# Shaping a minibinder for a halobacterial GIY-YIG protein

The target is a GIY-YIG domain-containing protein from Halobacteria, possibly just one domain of it: MPIAKNWSEAKKSHIKEKAPSKSGVYELKCFGELTYIGHSSDIQSRLLEHLSEKDPNYYRFETAGWLSSSKKMEDKHLTRYERKHGSLPAWNDNDTRAKR

The starting design is an 89-residue helical minibinder: DESEENLTPAQRRARRELLRILRRAFRGPPRVFRRFARFGSLRGLVRAILRSPEYQRFMRFMRRNAGRIRAFFRVNGPALNAAFDDDDD

The two are predicted to dock like this:
Amino acid sequence: MPIAKNWSEAKKSHIKEKAPSKSGVYELKCFGELTYIGHSSDIQSRLLEHLSEKDPNYYRFETAGWLSSSKKMEDKHLTRYERKHGSLPAWNDNDTRAKR
Amino acid sequence: DESEENLTPAQRRARRELLRILRRAFRGPPRVFRRFARFGSLRGLVRAILRSPEYQRFMRFMRRNAGRIRAFFRVNGPALNAAFDDDDD
């Protein structure tokens, strides 16, 4: 099952206000396509990094519960996506897009 | 799904406008634009853009043209979402 939350606009002020500095899984969307699935021990910091590097349009996240692993959550979402689509999300395959 | 005949009118318009933006973004190297123009579906076109090595150049063009891009999404956002609305996994 995908993250159950509504999509939020990928803006710096929105991420700083709404995304927690907590562990969990997140997804990025661009042009209506889910483009990236990732995990982090600090969702807010990671989303800000992606915003500066990838220009997503939307994001959403799910915090890891105290009995959950963000890596296991990510693996579950990636596996489901790959089974449905035959490949990883576009930016998971191309995560080496121009870094400075 | 490569056929234009399978698109709704709104999706066909969105694809046409996206191709128009791409033509402007890649006017120097027309081979790049022609590669994108081969995709008949809106979903296929979007996936091709997002996976391409030229994606960063396209994003820089979009940043320089933010007003046009905002207008594009205001008009065409629903068609883009409908093209991917089966992503309910």
């Amino acid at each position: 099952m995908p993250i159950a939350k509504n999509w939020s606009e990928a803006k710096k002020s929105h991420i700083k206000e709404k995304a927690p500095s907590k562990s969990g899984v997140y997804e990025l969307k661009c042009f209506g396509e889910l483009t990236y699935i990732g995990h982090s021990s600090d969702i807010q910091s990671r989303l800000l990094e992606h915003l500066s590097e990838k220009d997503p349009n939307y994001y959403r996240f799910e915090t890891a519960g105290w009995l959950s692993s963000s890596k296991k959550m990510e693996d579950k979402h990636l596996t489901r996506y790959e089974r449905k689509h035959g490949s990883l999300p576009a930016w998971n395959d191309n995560d080496t897009r121009a870094k400075r | 799904d490569e056929s234009e005949e399978n698109l709704t009118p709104a999706q066909r318009r969105a694809r046409r406008e996206l191709l128009r933006i791409l033509r402007r973004a890649f006017r120097g190297p027309p081979r790049v634009f022609r590669r994108f123009a081969r995709f008949g579906s809106l979903r296929g076109l979007v996936r091709a853009i997002l996976r391409s090595p030229e994606y960063q150049r396209f994003m820089r063009f979009m940043r320089r043209n933010a007003g046009r891009i905002r207008a594009f999404f205001r008009v065409n956002g629903p068609a883009l979402n409908a093209a991917f609305d089966d992503d309910d996994d």

The target surface in question includes the strand and loop residues from K29 to T35, a stretch from E53 to R60, and helical residues between R80 and N94. The starting design has no dependable placement on it. All structures here are computed, and every verdict comes from a prediction, with no affinity measured. Each variant makes one substitution in the working design, the best binder so far, and is compared with it.

## The binder's third and fifth helices

The first variant changes L to W at position 50, in the binder's third helix. Without a settled pose, the leucine has no known partners. Would you tag the prediction as better, worse or a tie?

Result: Worse. The variant cannot be placed reliably either, so contacts offer no explanation. The starting sequence remains the working design.

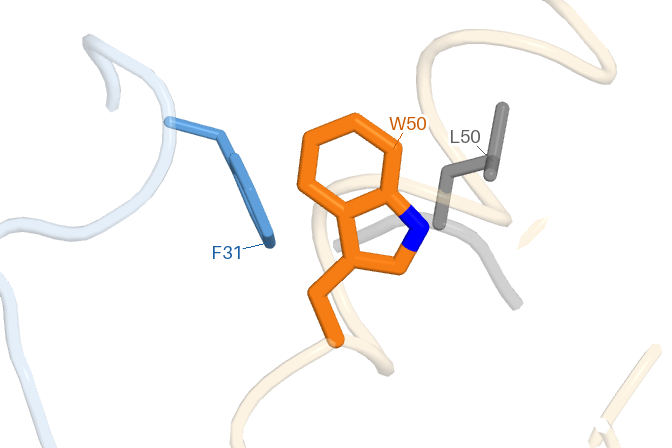
L to W at position 50 near target F31, with the old binder laid onto the new pose; in the close-ups the old side chain is gray, the new one orange and target residues blue. Each close-up shows one of several predicted models, with close polar atoms joined by dashes; some don't hold up in repeat predictions, and the text doesn't count them.

Next comes F to H at position 73, in the fifth helix, where the phenylalanine likewise has no known contacts. Is this variant predicted to bind more tightly than the working design?

Result: Yes, more tightly. A credible pose emerges, with H73 lying against target F31 and N57 and hydrogen bonding to N57. Histidine keeps a flat ring but adds polar nitrogens, which probably suits a spot where an aromatic side chain meets an amide. H73 is carried forward.

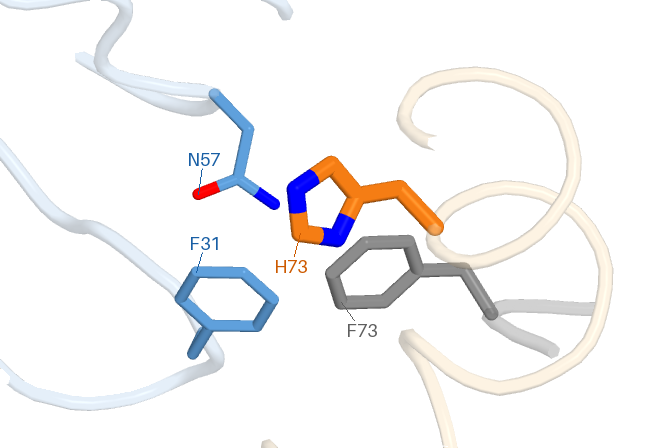
F to H at position 73, with target F31 and N57.

With H73 in place, consider L to W at position 50 again. The leucine now rests on target C30, E33 and T35. Is the substitution predicted to be harmful or helpful?

Result: Helpful, apparently, and W50 is kept. The tryptophan spans target C30, F31, T35, A90 and W91, and its backbone hydrogen bonds to target N94. Binder Y55 gains contact with target N94, and binder M59 with target W91, although binder R43 and R47 lose contacts. The broad ring seems to connect two patches of the target, a benefit that may only show once the binder has a defined pose.

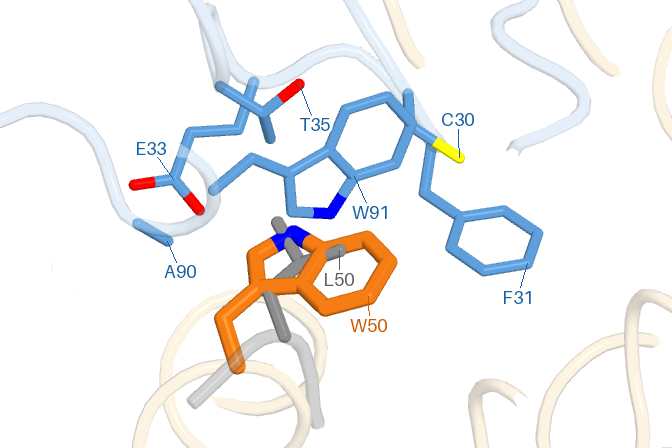
L to W at position 50, with target C30, F31, E33, T35, A90 and W91.

## The binder face opposite target F31 to E33 and Y58

Binder L80, in the fifth helix, leans on target F31. With L to M at position 80, would you expect the variant to bind less or more avidly?

Result: Far less avidly, in the prediction, and the pose becomes uncertain. Methionine is also hydrophobic, but it is unbranched and more flexible, so it may brace F31 less well. L80 stays.

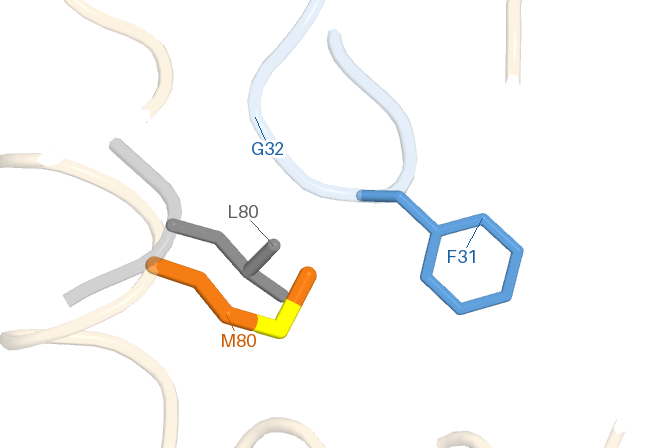
L to M at position 80, with target F31 and G32 and the variant laid onto the earlier design's pose.

Its neighbour, binder N81, touches target Y58. Is N to I at position 81 predicted to be better, worse or a tie?

Result: Far worse, again with no trustworthy pose. Isoleucine replaces a polar amide with a hydrocarbon that branches close to the backbone, and either feature could be unwelcome here. N81 stays.

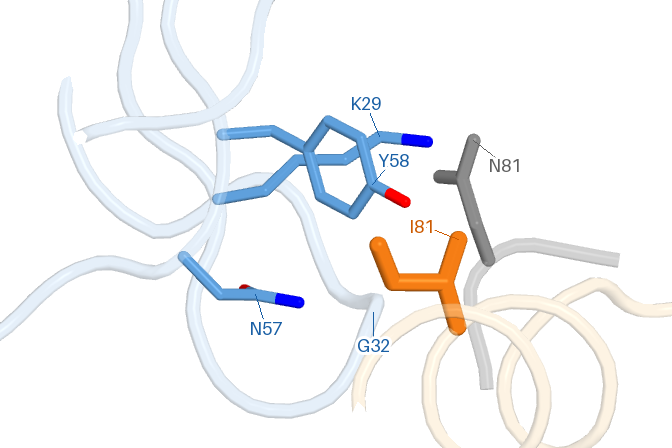
N to I at position 81, with target K29, G32, N57 and Y58 and the variant laid onto the earlier design's pose.

Further along the helix, binder F84 covers target G32 and E33. Does F to Y at position 84 tighten predicted binding?

Result: No, it loosens it greatly, and the binder loses its clear placement. Tyrosine adds only a hydroxyl, so perhaps the ring sits too snugly to accept it, or the group ends up buried without a partner. F84 stays.

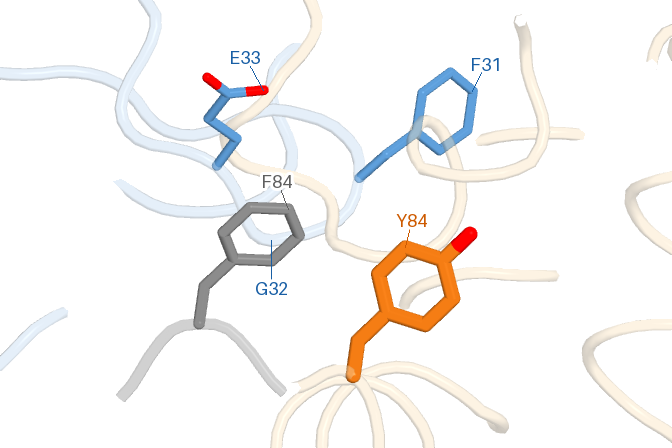
F to Y at position 84, with target F31, G32 and E33 and the variant laid onto the earlier design's pose.

## Around target F31 and D55

In the binder's fourth helix, M62 contacts target F31. Is M to R at position 62 harmful or helpful to modelled binding?

Result: Very helpful, apparently. Arginine still lies against F31, but also forms a salt bridge with target D55 and hydrogen bonds to the backbone of target K54 and D55. Binder W50 gains a hydrogen bond to the backbone of target C30 while leaving target A90. Arginine's hydrocarbon stem probably does methionine's job while its charged tip satisfies the polar groups beyond. R62 joins the working design.

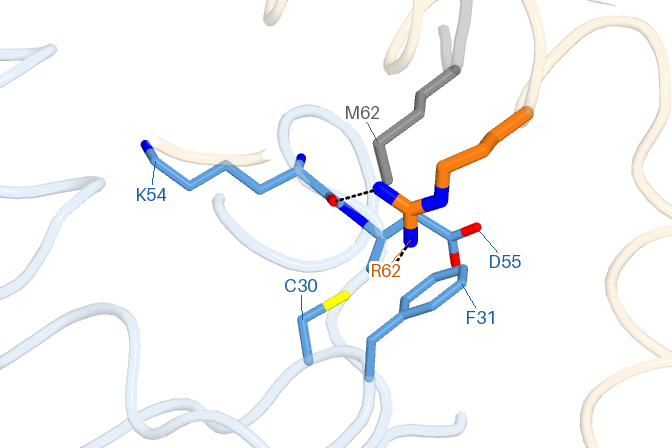
M to R at position 62, with target C30, F31, K54 and D55.

Binder L80 still touches target F31. In this new background, is L to M at position 80 expected to bind less or more avidly?

Result: Less avidly. This time the pose holds and methionine reaches F31, but binder W50 loses its bond to target C30 and its contact with target E33, returning to target A90. The added anchoring from R62 may soften the penalty, yet leucine is still preferred and remains.

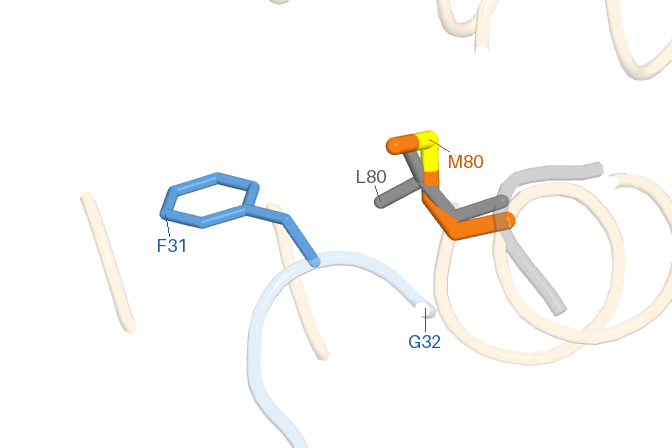
L to M at position 80, with target F31 and G32.

Binder V46 meets target F31 from the third helix. How would you tag the prediction for V to I at position 46: better, worse or a tie?

Result: A tie. Isoleucine makes the same contact, suggesting that there is room for an extra carbon but little to gain from it. The working design keeps V46.

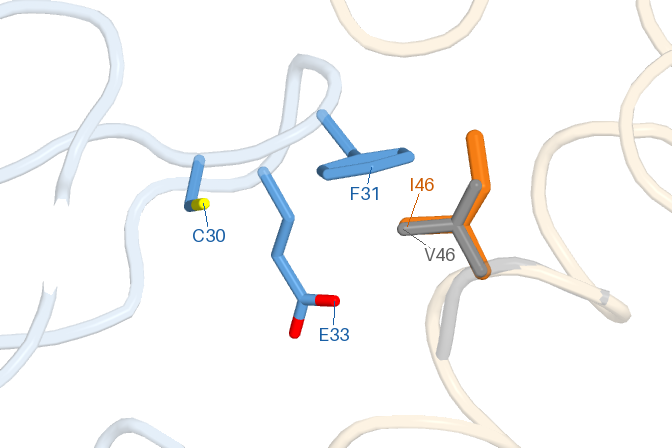
V to I at position 46, with target C30, F31 and E33.

Binder G28 sits in a loop and has no lasting contact with the target. Is G to R at position 28 predicted to give tighter binding?

Result: No, much weaker binding. The arginine finds no steady partner either, yet contacts shift elsewhere: binder R43 takes over from binder R51 in pairing with target E33, and binder D87 leaves target H85. No direct contact explains the loss. Glycine may allow a loop shape that helps position the helices, and it is retained.

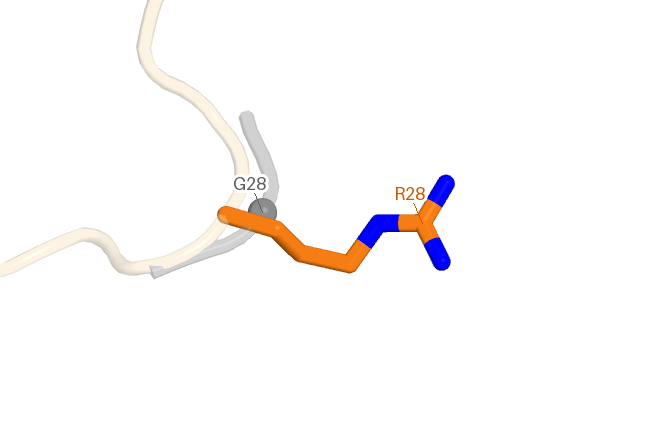
G to R at position 28, with no target residue near enough to be drawn.

Back at binder L80 and its contact with target F31, is L to F at position 80 likely to be harmful or helpful?

Result: Very harmful, by the prediction. Phenylalanine still touches F31, but binder D87 loses target H85, while binder R51 forms new hydrogen bonds to target S87 and L88. The larger ring may nudge the binder out of position. Since methionine also fares worse, leucine's shape seems to matter beyond its hydrophobicity, and L80 stays.

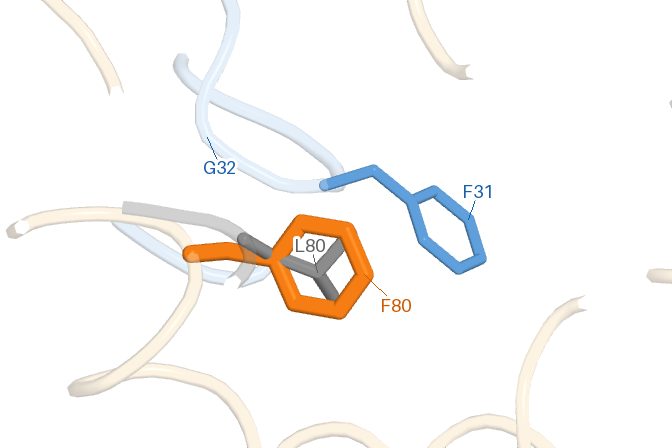
L to F at position 80, with target F31 and G32.

## Charged contacts and the packing beside them

Binder R47, in the third helix, forms a salt bridge with target E33. With R to K at position 47, is the variant predicted to bind less or more avidly?

Result: About equally avidly. Lysine only grazes E33, so this salt bridge appears dispensable, possibly because binder R51 also pairs with that glutamate. R47 is left as it is.

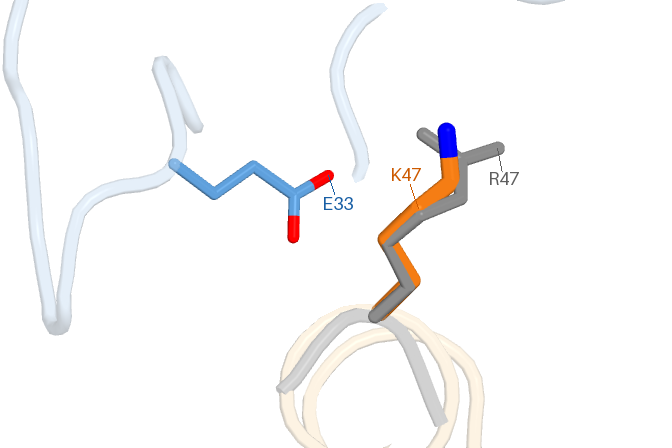
R to K at position 47, with target E33.

Near the end of the fifth helix, binder D86 hydrogen bonds through its backbone to target K84. Is D to A at position 86 better, worse or a tie in the prediction?

Result: Worse. Alanine holds no steady contact, binder D87 loses target H85, and binder R51 leaves target E33 for S87, L88 and D93. Alanine could make the same backbone bond, so the effect is probably indirect, through local shape or the loss of negative charge near target lysine and arginine side chains. D86 stays.

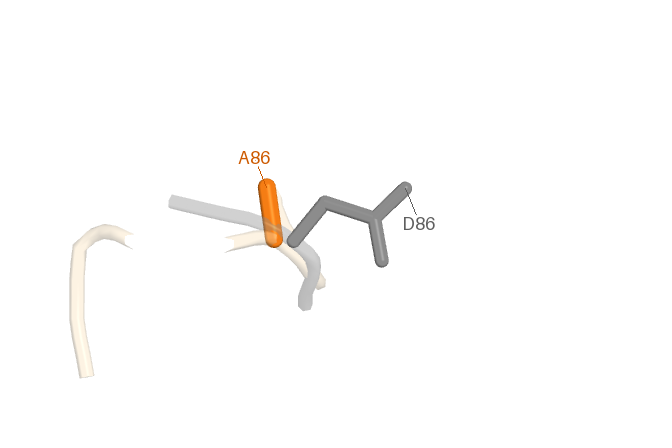
D to A at position 86, with no target residue near enough to be drawn.

Binder R62 touches target F31, bonds to the backbone of target K54 and D55, and pairs with the charge of D55. Does R to W at position 62 make predicted binding tighter?

Result: No, far less tight. Tryptophan lies against target C30, F31, K54 and D55 and keeps the bond to K54, but loses both the salt bridge and the backbone bond to D55. Binder M59 also loses target K54 and W91, and binder W50 its bond to target C30. Both methionine and tryptophan trail arginine here, which suggests that the charged tip counts for more than nonpolar surface. R62 stays.

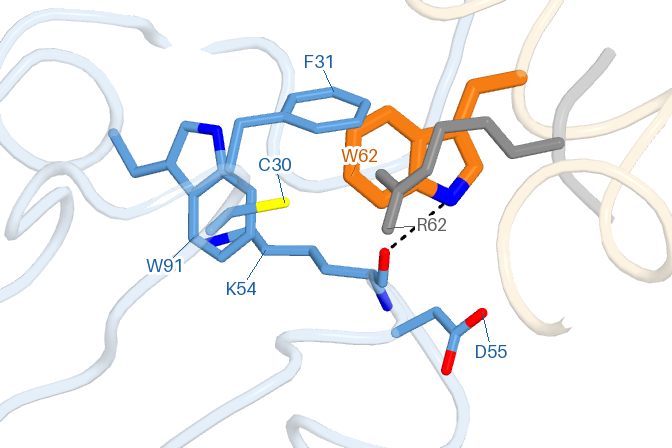
R to W at position 62, with target C30, F31, K54, D55 and W91.

Next door, binder R63 only brushes target E53. Would you expect R to K at position 63 to be harmful or helpful?

Result: Neither, apparently. Lysine makes a hydrogen bond to the backbone of target S52, yet predicted binding is about the same. A bond at the edge of an interface may be worth little more than the bonds to water it replaces. R63 is retained.

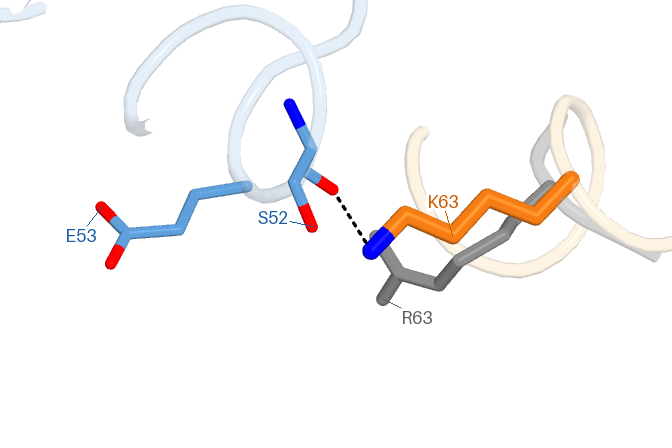
R to K at position 63, with target S52 and E53.

Binder W50 contacts target C30, F31, E33, T35 and W91, with hydrogen bonds to C30 and N94. Is W to Y at position 50 modelled to bind less or more avidly?

Result: Far less avidly. Tyrosine keeps C30, F31 and W91 but loses E33, T35 and both hydrogen bonds. Among other shifts, binder Y55 leaves target N94 and binder R51 leaves target E33. In this pose, neither leucine nor tyrosine seems able to match tryptophan's breadth or its ring NH, so W50 stays.

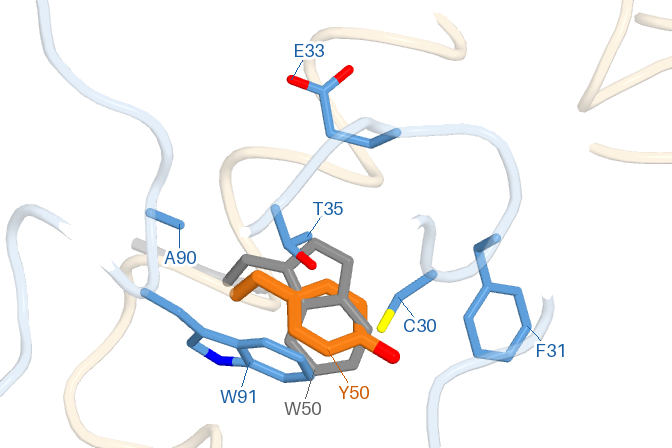
W to Y at position 50, with target C30, F31, E33, T35, A90 and W91.

Binder D88, at the tip of the fifth helix, hydrogen bonds to target W7. Would you tag the prediction for D to K at position 88 as better, worse or a tie?

Result: Far worse. Lysine loses W7 and scarcely reaches target K84. Binder D89 gains a salt bridge with target R80, but binder W50 and R51 both lose target E33. Aspartate can accept a hydrogen bond from a tryptophan ring, which lysine's charged tip cannot, and positive charge probably sits poorly near target K84. D88 stays.

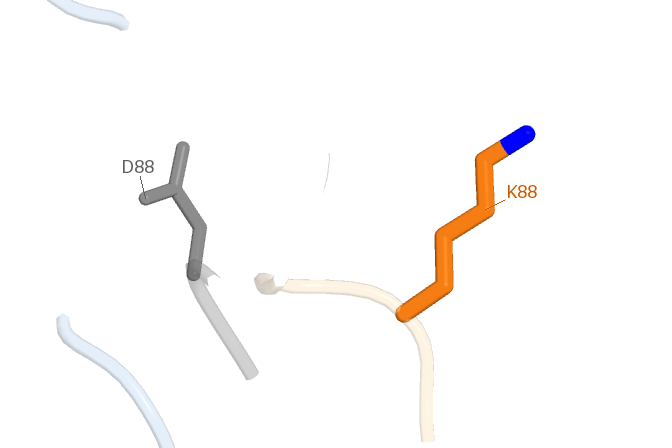
D to K at position 88, with the old binder laid onto the new pose and no target residue near enough to be drawn.

## The whole interface

The best design carries F to H at position 73, L to W at position 50 and M to R at position 62. It has a confidently modelled interface and is predicted to bind far better than the start.

Its sequence is: DESEENLTPAQRRARRELLRILRRAFRGPPRVFRRFARFGSLRGLVRAIWRSPEYQRFMRFRRRNAGRIRAFHRVNGPALNAAFDDDDD

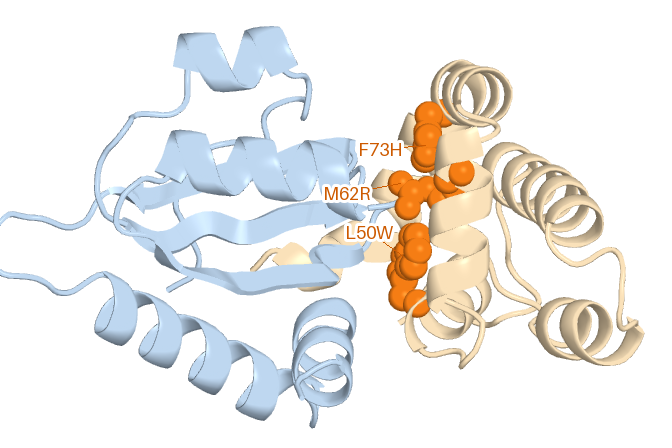
The final complex, with the target pale blue, the binder pale orange and the side chains that differ from the start as orange spheres.

The predictions favor a binder that surrounds target F31, here with L18, V46, W50, F58, R62, F72, H73 and L80. Three of these also make polar links: tryptophan at 50 bonds to target C30 and N94 while reaching W91, arginine at 62 pairs with target D55, and histidine at 73 bonds to target N57. In the binder's fifth helix, they favor leucine at 80, asparagine at 81, phenylalanine at 84, and aspartates at 86 and 88, facing target K84 and W7.

Binder positions 46, 47 and 63 tolerate the conservative substitutions tried, with no predicted gain. The changes to avoid are a smaller side chain at 50, a nonpolar one at 62, methionine or phenylalanine at 80, isoleucine at 81, tyrosine at 84, loss of negative charge at 86 or 88, and arginine in place of the loop glycine at 28.